Student: The target is a Rieske (2Fe-2S) protein from the Terrabacteria group, possibly just one domain of it.

Target sequence: MAGVRHRPASSTLVSVAVEYRVGPLDLIPERGGILAVAGDVEVGVFRLGGELRAYENRCRHQGGPVCTGEILGRYEAVLEPDGTIAGERVVDAEPRLVCPWHGWEYDLATGRCASDRRFSLKRYQVSVREGDVYVHV

Starting minibinder: QSEKILEAYHKYMRKVNHARYVYFEIIEEGRVTDPEHIKKLMKGLDEKLDGFRKEFLEFLKQQ

Here is the predicted structure of the unmutated complex.
């Protein structure tokens, strides 16, 4: 296979995605990820349930390096019948990516911000060819 | 020195925002709707946040 071709900046109003090789698929563990540079952006590529997700390494809060953060299960309050908190439990089936600066949380599966539902991480398309992972920016 | 303080501040802020998220989700998901129970939740959150603030201030005192 020939290498990825860089396209020059378009003179039209339409933005064209460029494909970047980010590494071997086997380097990306389940419920984990790698960081890569794809052109002018840094992206985190994560594996969840055998599927890949690619997000910009830029927290929607203040631009922190969200893709370097911990991946933790969702914490959920356990309530008494009177509505007071009895404790917390971890919903491990719902992993969250947690920004290391101020702790904004993002659903790993979708990039949706749990701390402010108006926002999501910028998501990129990802493909696999011959054991290599590509991100389309 | 300033890097240690920034890291401690980030840790403090992560605790604050985790607690806020957990408590606000209770209300946003409609798990508690009784106004008196909501008042208790908010008071509990305030107390927890005050504890985190005191912890961070104690760290600063030791620097």
């Amino acid at each position: 296979m020939a290498g990825v071709r860089h396209r020059p900046a378009s003179s039209t109003l339409v933005s064209v995605a460029v494909e970047y090789r980010v590494g071997p698929l086997d380097l990306i563990p389940e419920r984990g990820g790698i960081l890569a540079v794809a052109g002018d952006v840094e992206v985190g590529v994560f594996r969840l349930g055998g599927e890949l997700r690619a997000y910009e390494n830029r927290c929607r809060h203040q631009g922190g390096p969200v893709c370097t953060g911990e991946i933790l299960g969702r914490y959920e309050a356990v309530l008494e019948p009177d509505g007071t908190i009895a404790g917390e439990r971890v919903v491990d089936a719902e992993p969250r990516l947690v920004c290391p600066w101020h702790g904004w949380e993002y659903d790993l599966a979708t990039g949706r911000c749990a701390s402010d539902r108006r926002f999501s991480l910028k998501r990129y398309q990802v493909s696999v060819r011959e054991g290599d992972v590509y991100v389309h920016v | 020195q300033s890097e240690k303080i920034l890291e401690a501040y980030h840790k403090y802020m992560r605790k604050v925002n985790h607690a806020r998220y957990v408590y606000f989700e209770i209300i946003e998901e409609g798990r508690v709707t009784d106004p008196e129970h909501i008042k208790k939740l908010m008071k509990g959150l305030d107390e927890k946040l005050d504890g985190f603030r005191k912890e961070f201030l104690e760290f600063l005192k030791q620097q």

All structures and binding outcomes here are computed predictions, and none has been measured.

Would you keep the binder's p.His18Asn mutation or drop it?

Tutor: Drop it; predicted binding suffers badly. The binder's His18 rests against the target's Tyr75. Asparagine gives that up for a hydrogen bond to the target's Glu105, apparently a poor substitute for ring packing.

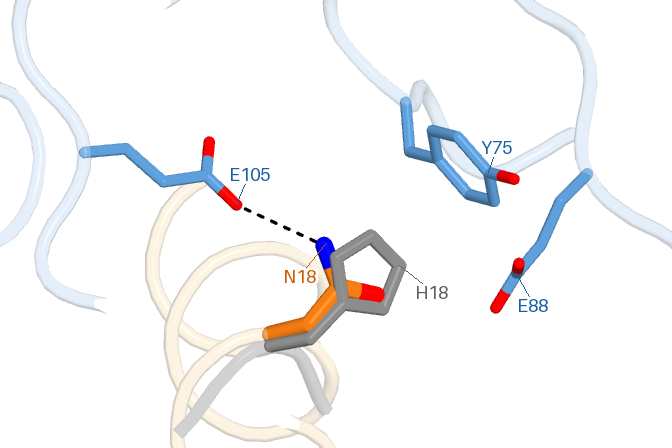
The p.His18Asn site beside target Tyr75, Glu88 and Glu105, with the old side chain gray, the new one orange and target residues blue. Here and below, any dashes link polar atoms that lie close in one sampled model; the text follows the consensus of the predictions, so the two can differ.

Student: How does binding shift, if at all, with p.Glu25Gln and p.Val32Pro?

Tutor: The prediction shifts far downward, with no reliable pose for this candidate. Binder Glu25 forms salt bridges with target Arg74 and Arg96, which neutral glutamine cannot do. Val32, in the binder's loop, only grazes target Leu79 and Gly83, but proline could distort that loop. Either mutation might be responsible.

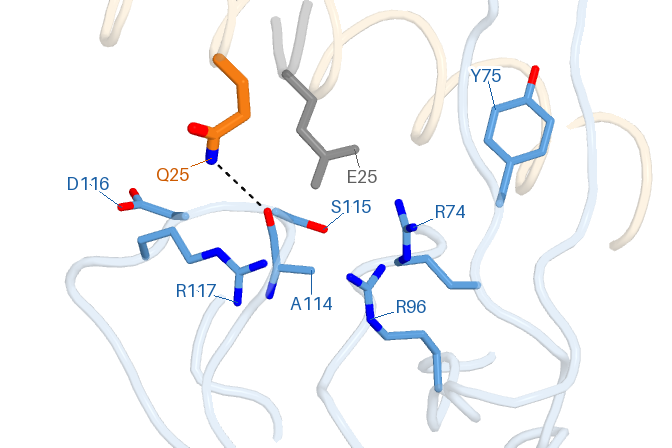
The p.Glu25Gln site, with target residues including Arg74, Arg96 and Arg117.

Student: Does p.His10Phe sacrifice binding strength?

Tutor: Yes, predicted strength falls. His10, on the binder's first helix, lies against target Trp101. Phenylalanine keeps that contact and adds target His102, while binder Val22 gains target Glu88. These additions don't explain the decline.

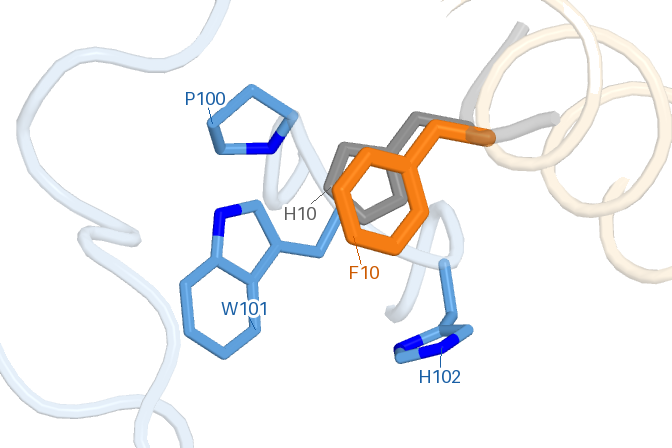
The p.His10Phe site with target Pro100, Trp101 and His102.

Student: Would p.Arg14Gln with p.Val22Tyr hurt the binder's grip?

Tutor: Yes, the modelled grip is much weaker, and the pose is uncertain. Binder Arg14 hydrogen-bonds to the backbone of target Pro100 and lies along Pro100, His102 and Gly103, while binder Val22 sits against target Ala77. Glutamine may be too short, or tyrosine too bulky.

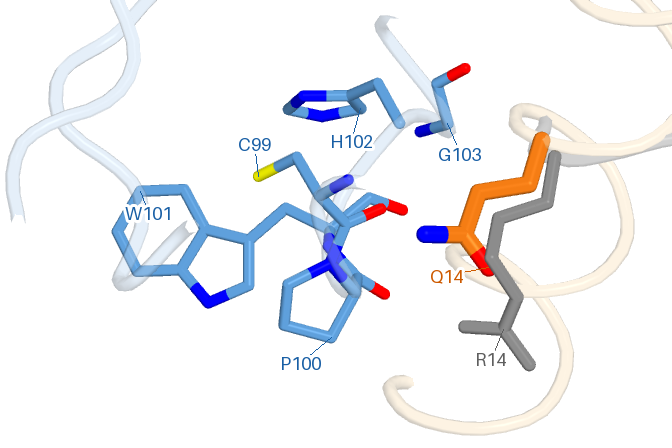
The p.Arg14Gln variant laid onto the earlier design's pose, near target Pro100, His102 and Gly103.

Student: Is p.Ile26Ala something I'd regret ordering?

Tutor: No, predicted binding improves. Binder Ile26 contacts target Ala77, Leu79 and Ile85, whereas alanine only brushes Ala77. However, binder Val22 now meets target Glu88, and binder Val32 meets target Leu79. A smaller side chain may let its neighbours settle against this strand. This candidate becomes the parent sequence.

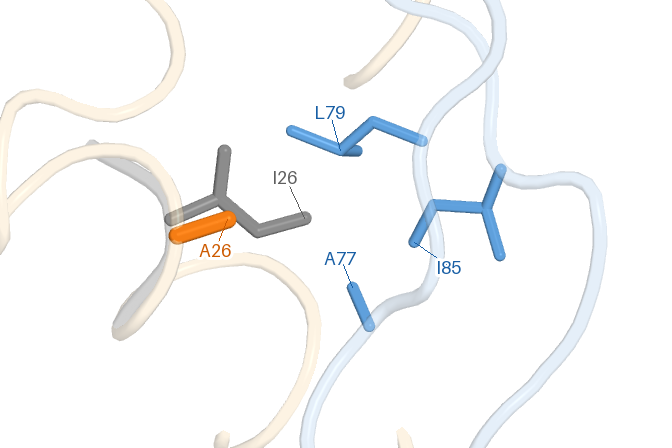
The p.Ile26Ala site with target Ala77, Leu79 and Ile85.

Student: Would you keep or drop p.Asn17Met with p.Glu29Asp?

Tutor: Keep them; computed binding improves, so both join the parent sequence. Binder Asn17 hydrogen-bonds to the backbone of target His102, while methionine packs against His102 and Gly103. Binder Asp29, like the glutamate before it, pairs with target Arg74 and sits near the like-charged Glu76. Binder Tyr21 also trades a hydrogen bond with target Arg96 for bonds to Ser115 and the Glu105 backbone. Methionine's flexible, nonpolar chain may suit this loop, but neither mutation can be credited alone.

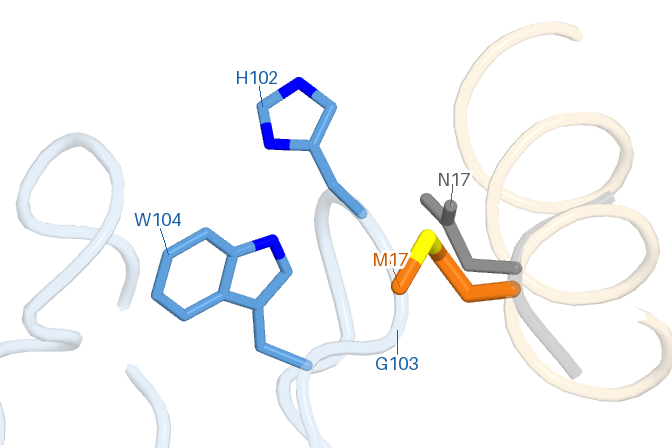
The p.Asn17Met site with target His102, Gly103 and Trp104.

Student: Can you tell me how binding shifts with p.His10Thr and p.His18Asn?

Tutor: It shifts sharply downward in the prediction, and no dependable pose emerges. In the parent sequence, His10 lies against target Trp101, and His18 packs against target Tyr75 and Glu88, also hydrogen-bonding to the latter. Both rings are removed. Since p.His18Asn was costly by itself, threonine need not be the cause.

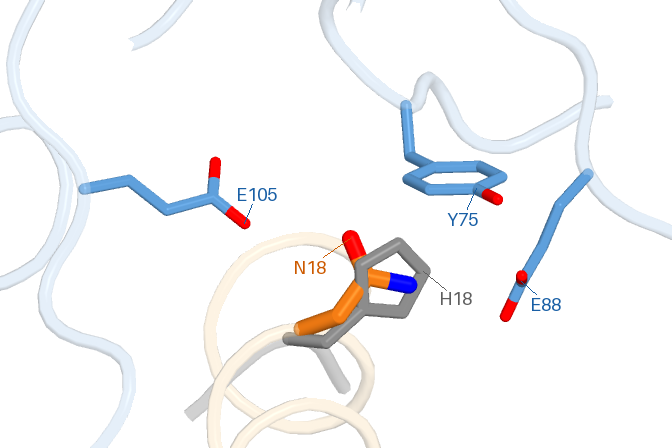
The p.His18Asn site with target Tyr75, Glu88 and Glu105.

Student: Does p.His37Met cost binding strength?

Tutor: Yes, a great deal of predicted strength is lost. His37, on the binder's second helix, nestles against target Asp82 and Gly83. Methionine retains only Gly83, and binder Val32 loses target Leu79. A polar ring probably suits this acidic loop better than a greasy chain does.

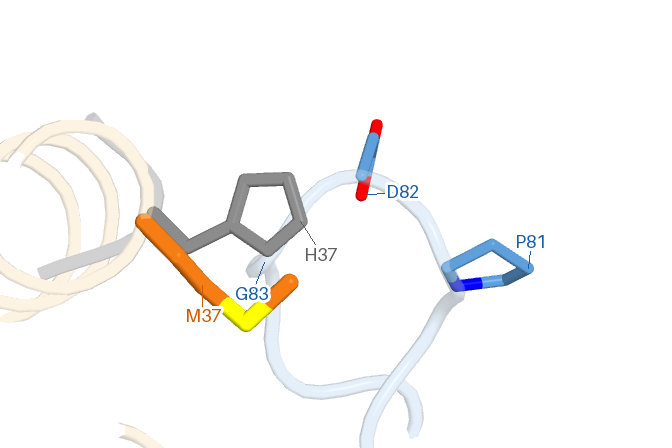
The p.His37Met site with target Pro81, Asp82 and Gly83.

Student: Would p.Glu25Asp with p.Leu41Val weaken the grip?

Tutor: Yes, it is expected to weaken greatly, and the binder's placement is doubtful. Both side chains get shorter. Binder Asp25 may fall short of target Arg74 and Arg96, and binder Val41 may miss target Ile85, which leucine reaches. Their effects can't be separated here.

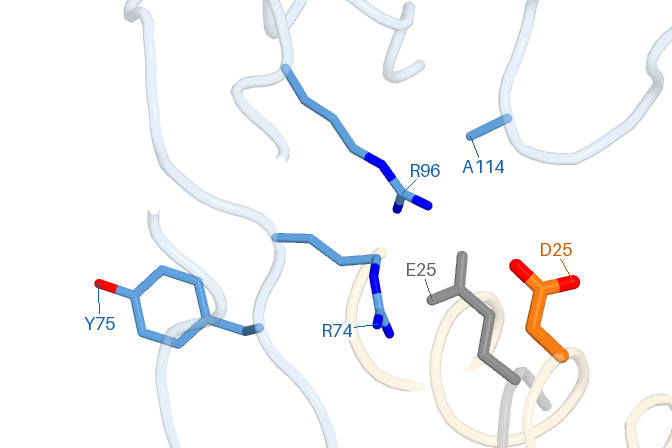
The p.Glu25Asp variant laid onto the earlier design's pose, near target Arg74 and Arg96.

Student: Would I regret ordering p.Arg14Lys with p.Val22Trp?

Tutor: Probably; predicted binding gets much worse, without a trustworthy pose. Lysine keeps the charge of binder Arg14 but lacks the flat, branched tip that may suit the target's Pro100 and Gly103. Binder Val22 fits against target Tyr75, Ala77 and Glu88, where tryptophan could be crowded. Either could account for the loss.

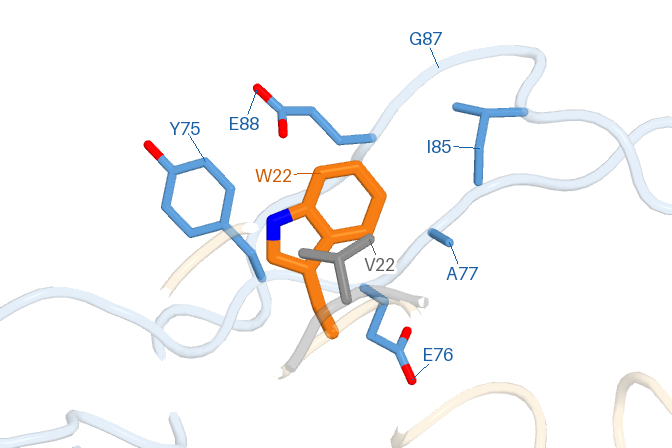
The p.Val22Trp site, with target residues including Tyr75, Ala77 and Glu88.

Student: Should I keep or drop p.Arg14His?

Tutor: Drop it; modelled binding suffers heavily. Histidine preserves arginine's contacts with target Pro100 and Gly103, adds packing against His102, and gains hydrogen bonds to the backbone of Cys99 and Gly103. Elsewhere, binder Tyr21 loses its bond to target Ser115. The local contacts don't explain so large a fall, though arginine's length and tip may matter.

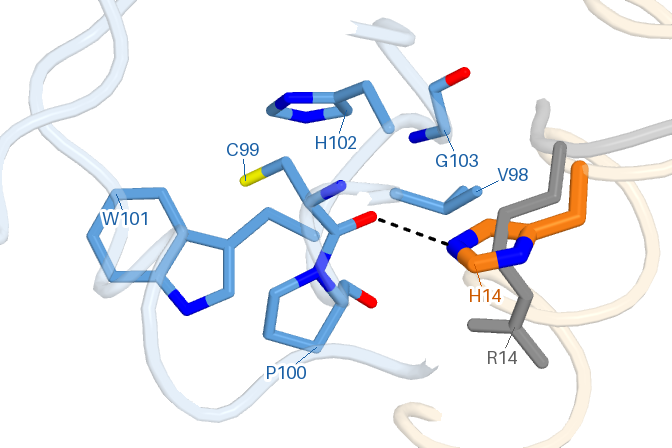
The p.Arg14His site, with target residues including Cys99, Pro100, His102 and Gly103.

Student: Which way, if any, does binding shift with p.Ala26Ile?

Tutor: Downward, according to the prediction. Isoleucine recovers its contacts with target Ala77, Leu79 and Ile85, but binder Val32 loses target Leu79, and binder Lys40 loses a hydrogen bond to the backbone of target Asp82. This reversal supports the idea that bulk here hinders the neighbours' fit, so alanine stays.

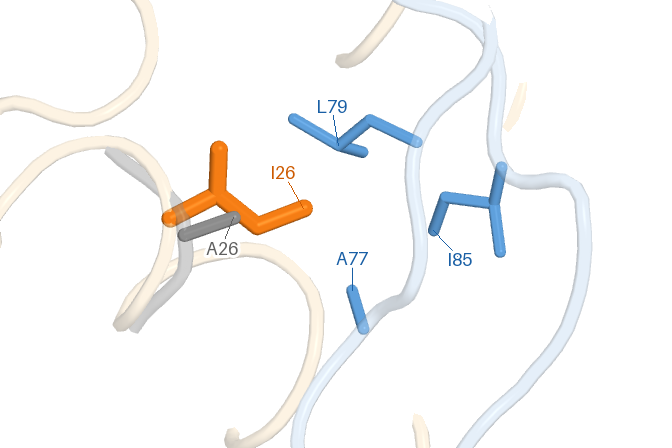
The p.Ala26Ile site with target Ala77, Leu79 and Ile85.

Student: Do p.Tyr21Phe and p.Arg31Glu sacrifice strength?

Tutor: Yes, computed strength drops steeply. Lacking the hydroxyl, binder Phe21 still rests on target Ala114 and Ser115 but loses the hydrogen bonds to Ser115 and the Glu105 backbone. In the binder's loop, Arg31 bonds to the backbone of target Ala77 and leans on Leu79; glutamate merely skims Leu79. The binder's Glu25 also loses target Arg96, and its Lys40 loses the Asp82 backbone bond. Both mutations plausibly contribute.

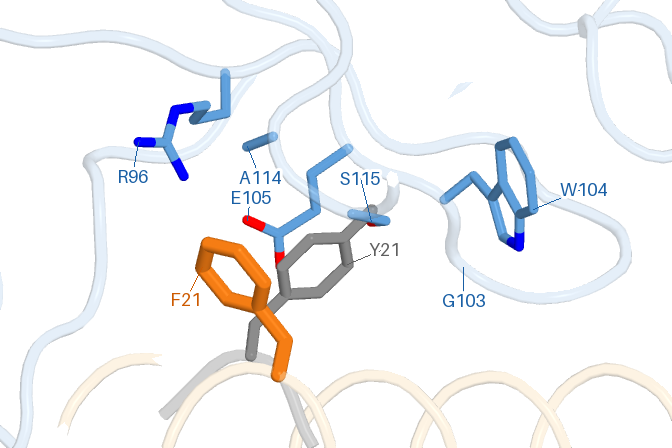
The p.Tyr21Phe site, with target residues including Glu105, Ala114 and Ser115.

Student: Would p.Tyr21Phe with p.Leu41Asn hurt the grip?

Tutor: Yes, the predicted grip weakens greatly. Binder Phe21 again lacks tyrosine's hydrogen bonds. Binder Asn41 keeps leucine's contact with target Ile85, adds Thr84, and bonds to the backbone of Gly83 and Ile85. However, the pose moves and binder Lys40 loses its bond to target Asp82. The missing hydroxyl is a shared suspect in these candidates, though it is never tested alone.

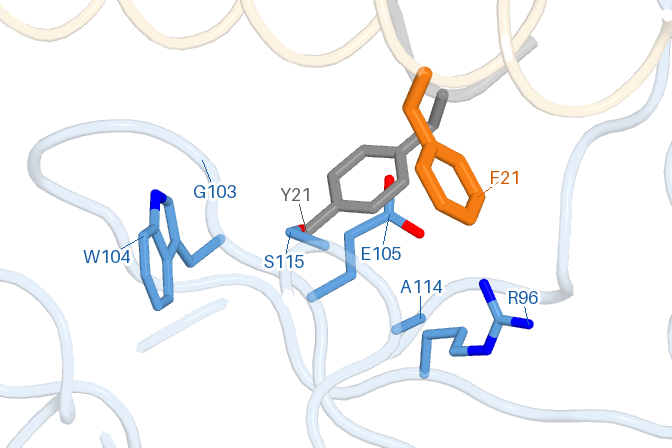
The p.Tyr21Phe site, with target residues including Arg96, Glu105 and Ser115.

Student: Is p.Glu25Met with p.Arg31Lys an order I'd regret?

Tutor: Probably; binding is predicted to worsen. Binder Met25 makes no lasting target contact, forfeiting the salt bridges to Arg74 and Arg96. Binder Lys31 leaves target Ala77 and Leu79 to pair with Glu76, near the like-charged Arg89. Binder Tyr21 also swaps its bonds to target Glu105 and Ser115 for one to Arg96. The new interactions seem not to repay the losses.

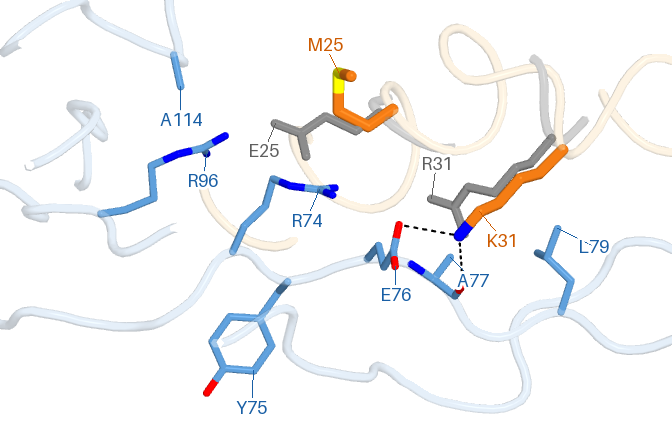
The p.Arg31Lys and p.Glu25Met sites, with target residues including Arg74, Glu76, Ala77 and Arg96.

Student: Would you keep or drop p.Glu25Asp by itself?

Tutor: Drop it; predicted binding suffers. Aspartate has the same charge but hardly reaches target Arg74, and the salt bridges to Arg74 and Arg96 disappear. Binder Lys40 also loses its bond to target Asp82. This position appears to need glutamate's length as well as its charge.

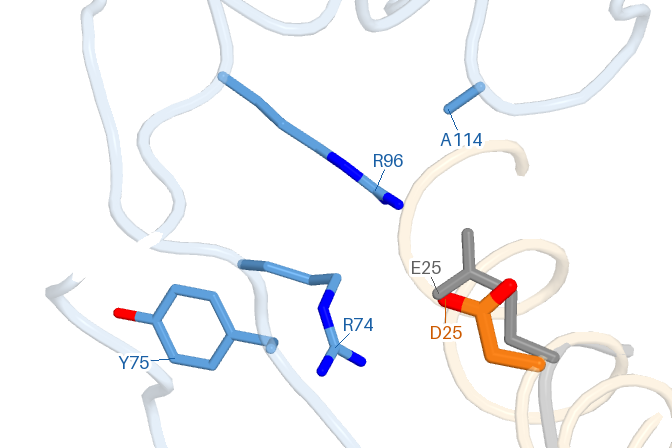
The p.Glu25Asp site with target Arg74, Tyr75, Arg96 and Ala114.

Student: How does binding shift, if at all, with p.Tyr21Arg and p.Tyr23His?

Tutor: It shifts upward in the prediction, and both enter the parent sequence. Binder Arg21 still packs against target Glu105 and Ser115, but replaces tyrosine's hydrogen bonds with one to the Ala114 backbone, despite the like-charged Arg117 nearby. Binder His23 preserves the contact with target Ile85, and binder Met17 gains target Trp104. Against that, binder Glu25 sits near the acidic target Glu105, and binder Lys40 loses its Asp82 backbone bond. Arginine may work by combining a long packing surface with hydrogen bonding, but the credit belongs to the pair.

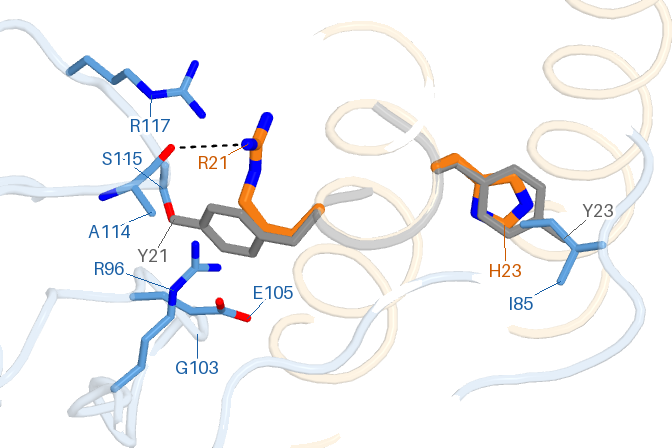
The p.Tyr21Arg and p.Tyr23His sites, with target residues including Ile85, Glu105, Ala114 and Ser115.

Student: Do p.Arg21Lys and p.Glu28Val sacrifice binding strength?

Tutor: Yes, the expected loss is large. Binder Lys21 abandons target Ala114 and Ser115, forming a salt bridge with Glu105 and a bond to the Tyr75 backbone, close to the positive Arg96. Binder Glu28 pairs with target Arg117, whereas valine finds no stable partner. Losing hold of the target's loop around Ser115 and Arg117 may be the cost, through either mutation or both.

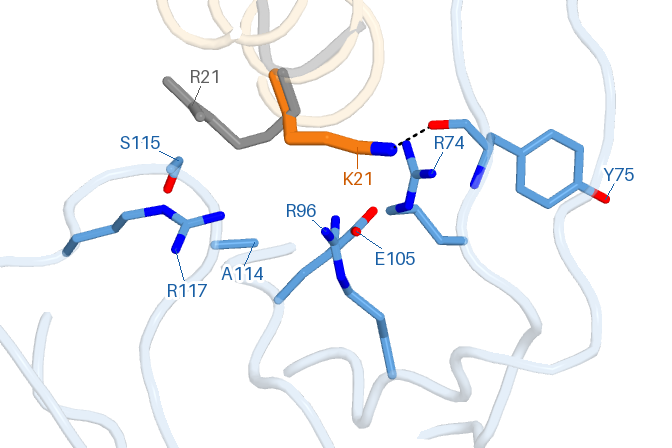
The p.Arg21Lys site, with target residues including Tyr75, Arg96, Glu105 and Ala114.

Student: Would p.Met13Leu with p.His18Val hurt the grip?

Tutor: Yes, modelled binding weakens considerably. Binder Met13 lies against target His102, while leucine only brushes it and Trp101. Binder Val18 touches target Glu105 in place of histidine's partners, Tyr75 and Glu88. Binder Arg21 also moves from target Ala114 and Ser115 toward Tyr75 and Arg96. The result fits a need for the His18 ring, though leucine may contribute.

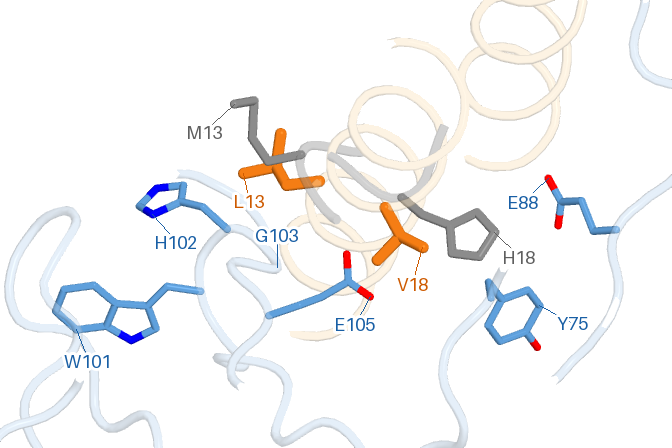
The p.His18Val and p.Met13Leu sites, with target residues including Tyr75, Glu88, His102 and Glu105.

Student: Which design comes out best overall?

Tutor: The one carrying p.Ile26Ala, p.Asn17Met, p.Glu29Asp, p.Tyr21Arg and p.Tyr23His. It is predicted to bind far better than the starting design, with a confidently modelled interface.

Final sequence: QSEKILEAYHKYMRKVMHARRVHFEAIEDGRVTDPEHIKKLMKGLDEKLDGFRKEFLEFLKQQ

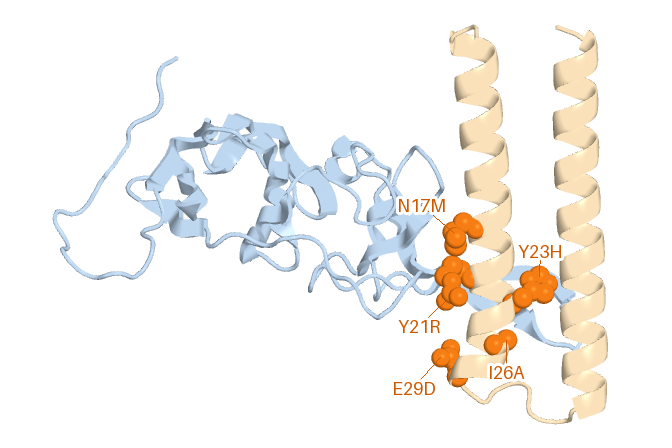
The whole final complex, with the target pale blue, the binder pale orange and side chains that differ from the start shown as orange spheres.

Student: What does this target want from a binder?

Tutor: The predictions favor a first helix that carries most of the interface. Single mutations give the clearest support for binder His10 against target Trp101, Arg14 at the Pro100 backbone, His18 against Tyr75 and Glu88, and Glu25 reaching Arg74 and Arg96. They also favor a small alanine at binder position 26 and, on the second helix, His37 against target Asp82 and Gly83.

Paired mutations give more tentative support for flexible methionines at binder positions 13 and 17, along the target's His102 to Trp104 stretch, and for a long hydrogen-bonding side chain at 21, such as arginine, beside target Ala114 and Ser115. Likewise, they favor keeping the binder's compact Val22 by target Ala77, Glu28 paired with Arg117, Arg31 at the Ala77 backbone, and Leu41 against Ile85.

The predictions argue against extra bulk at binder position 26 and probably 22, shortening or neutralizing Glu25, and replacing those histidines. They also warn against assuming that matching charge is enough, or that added contacts mean a better fit.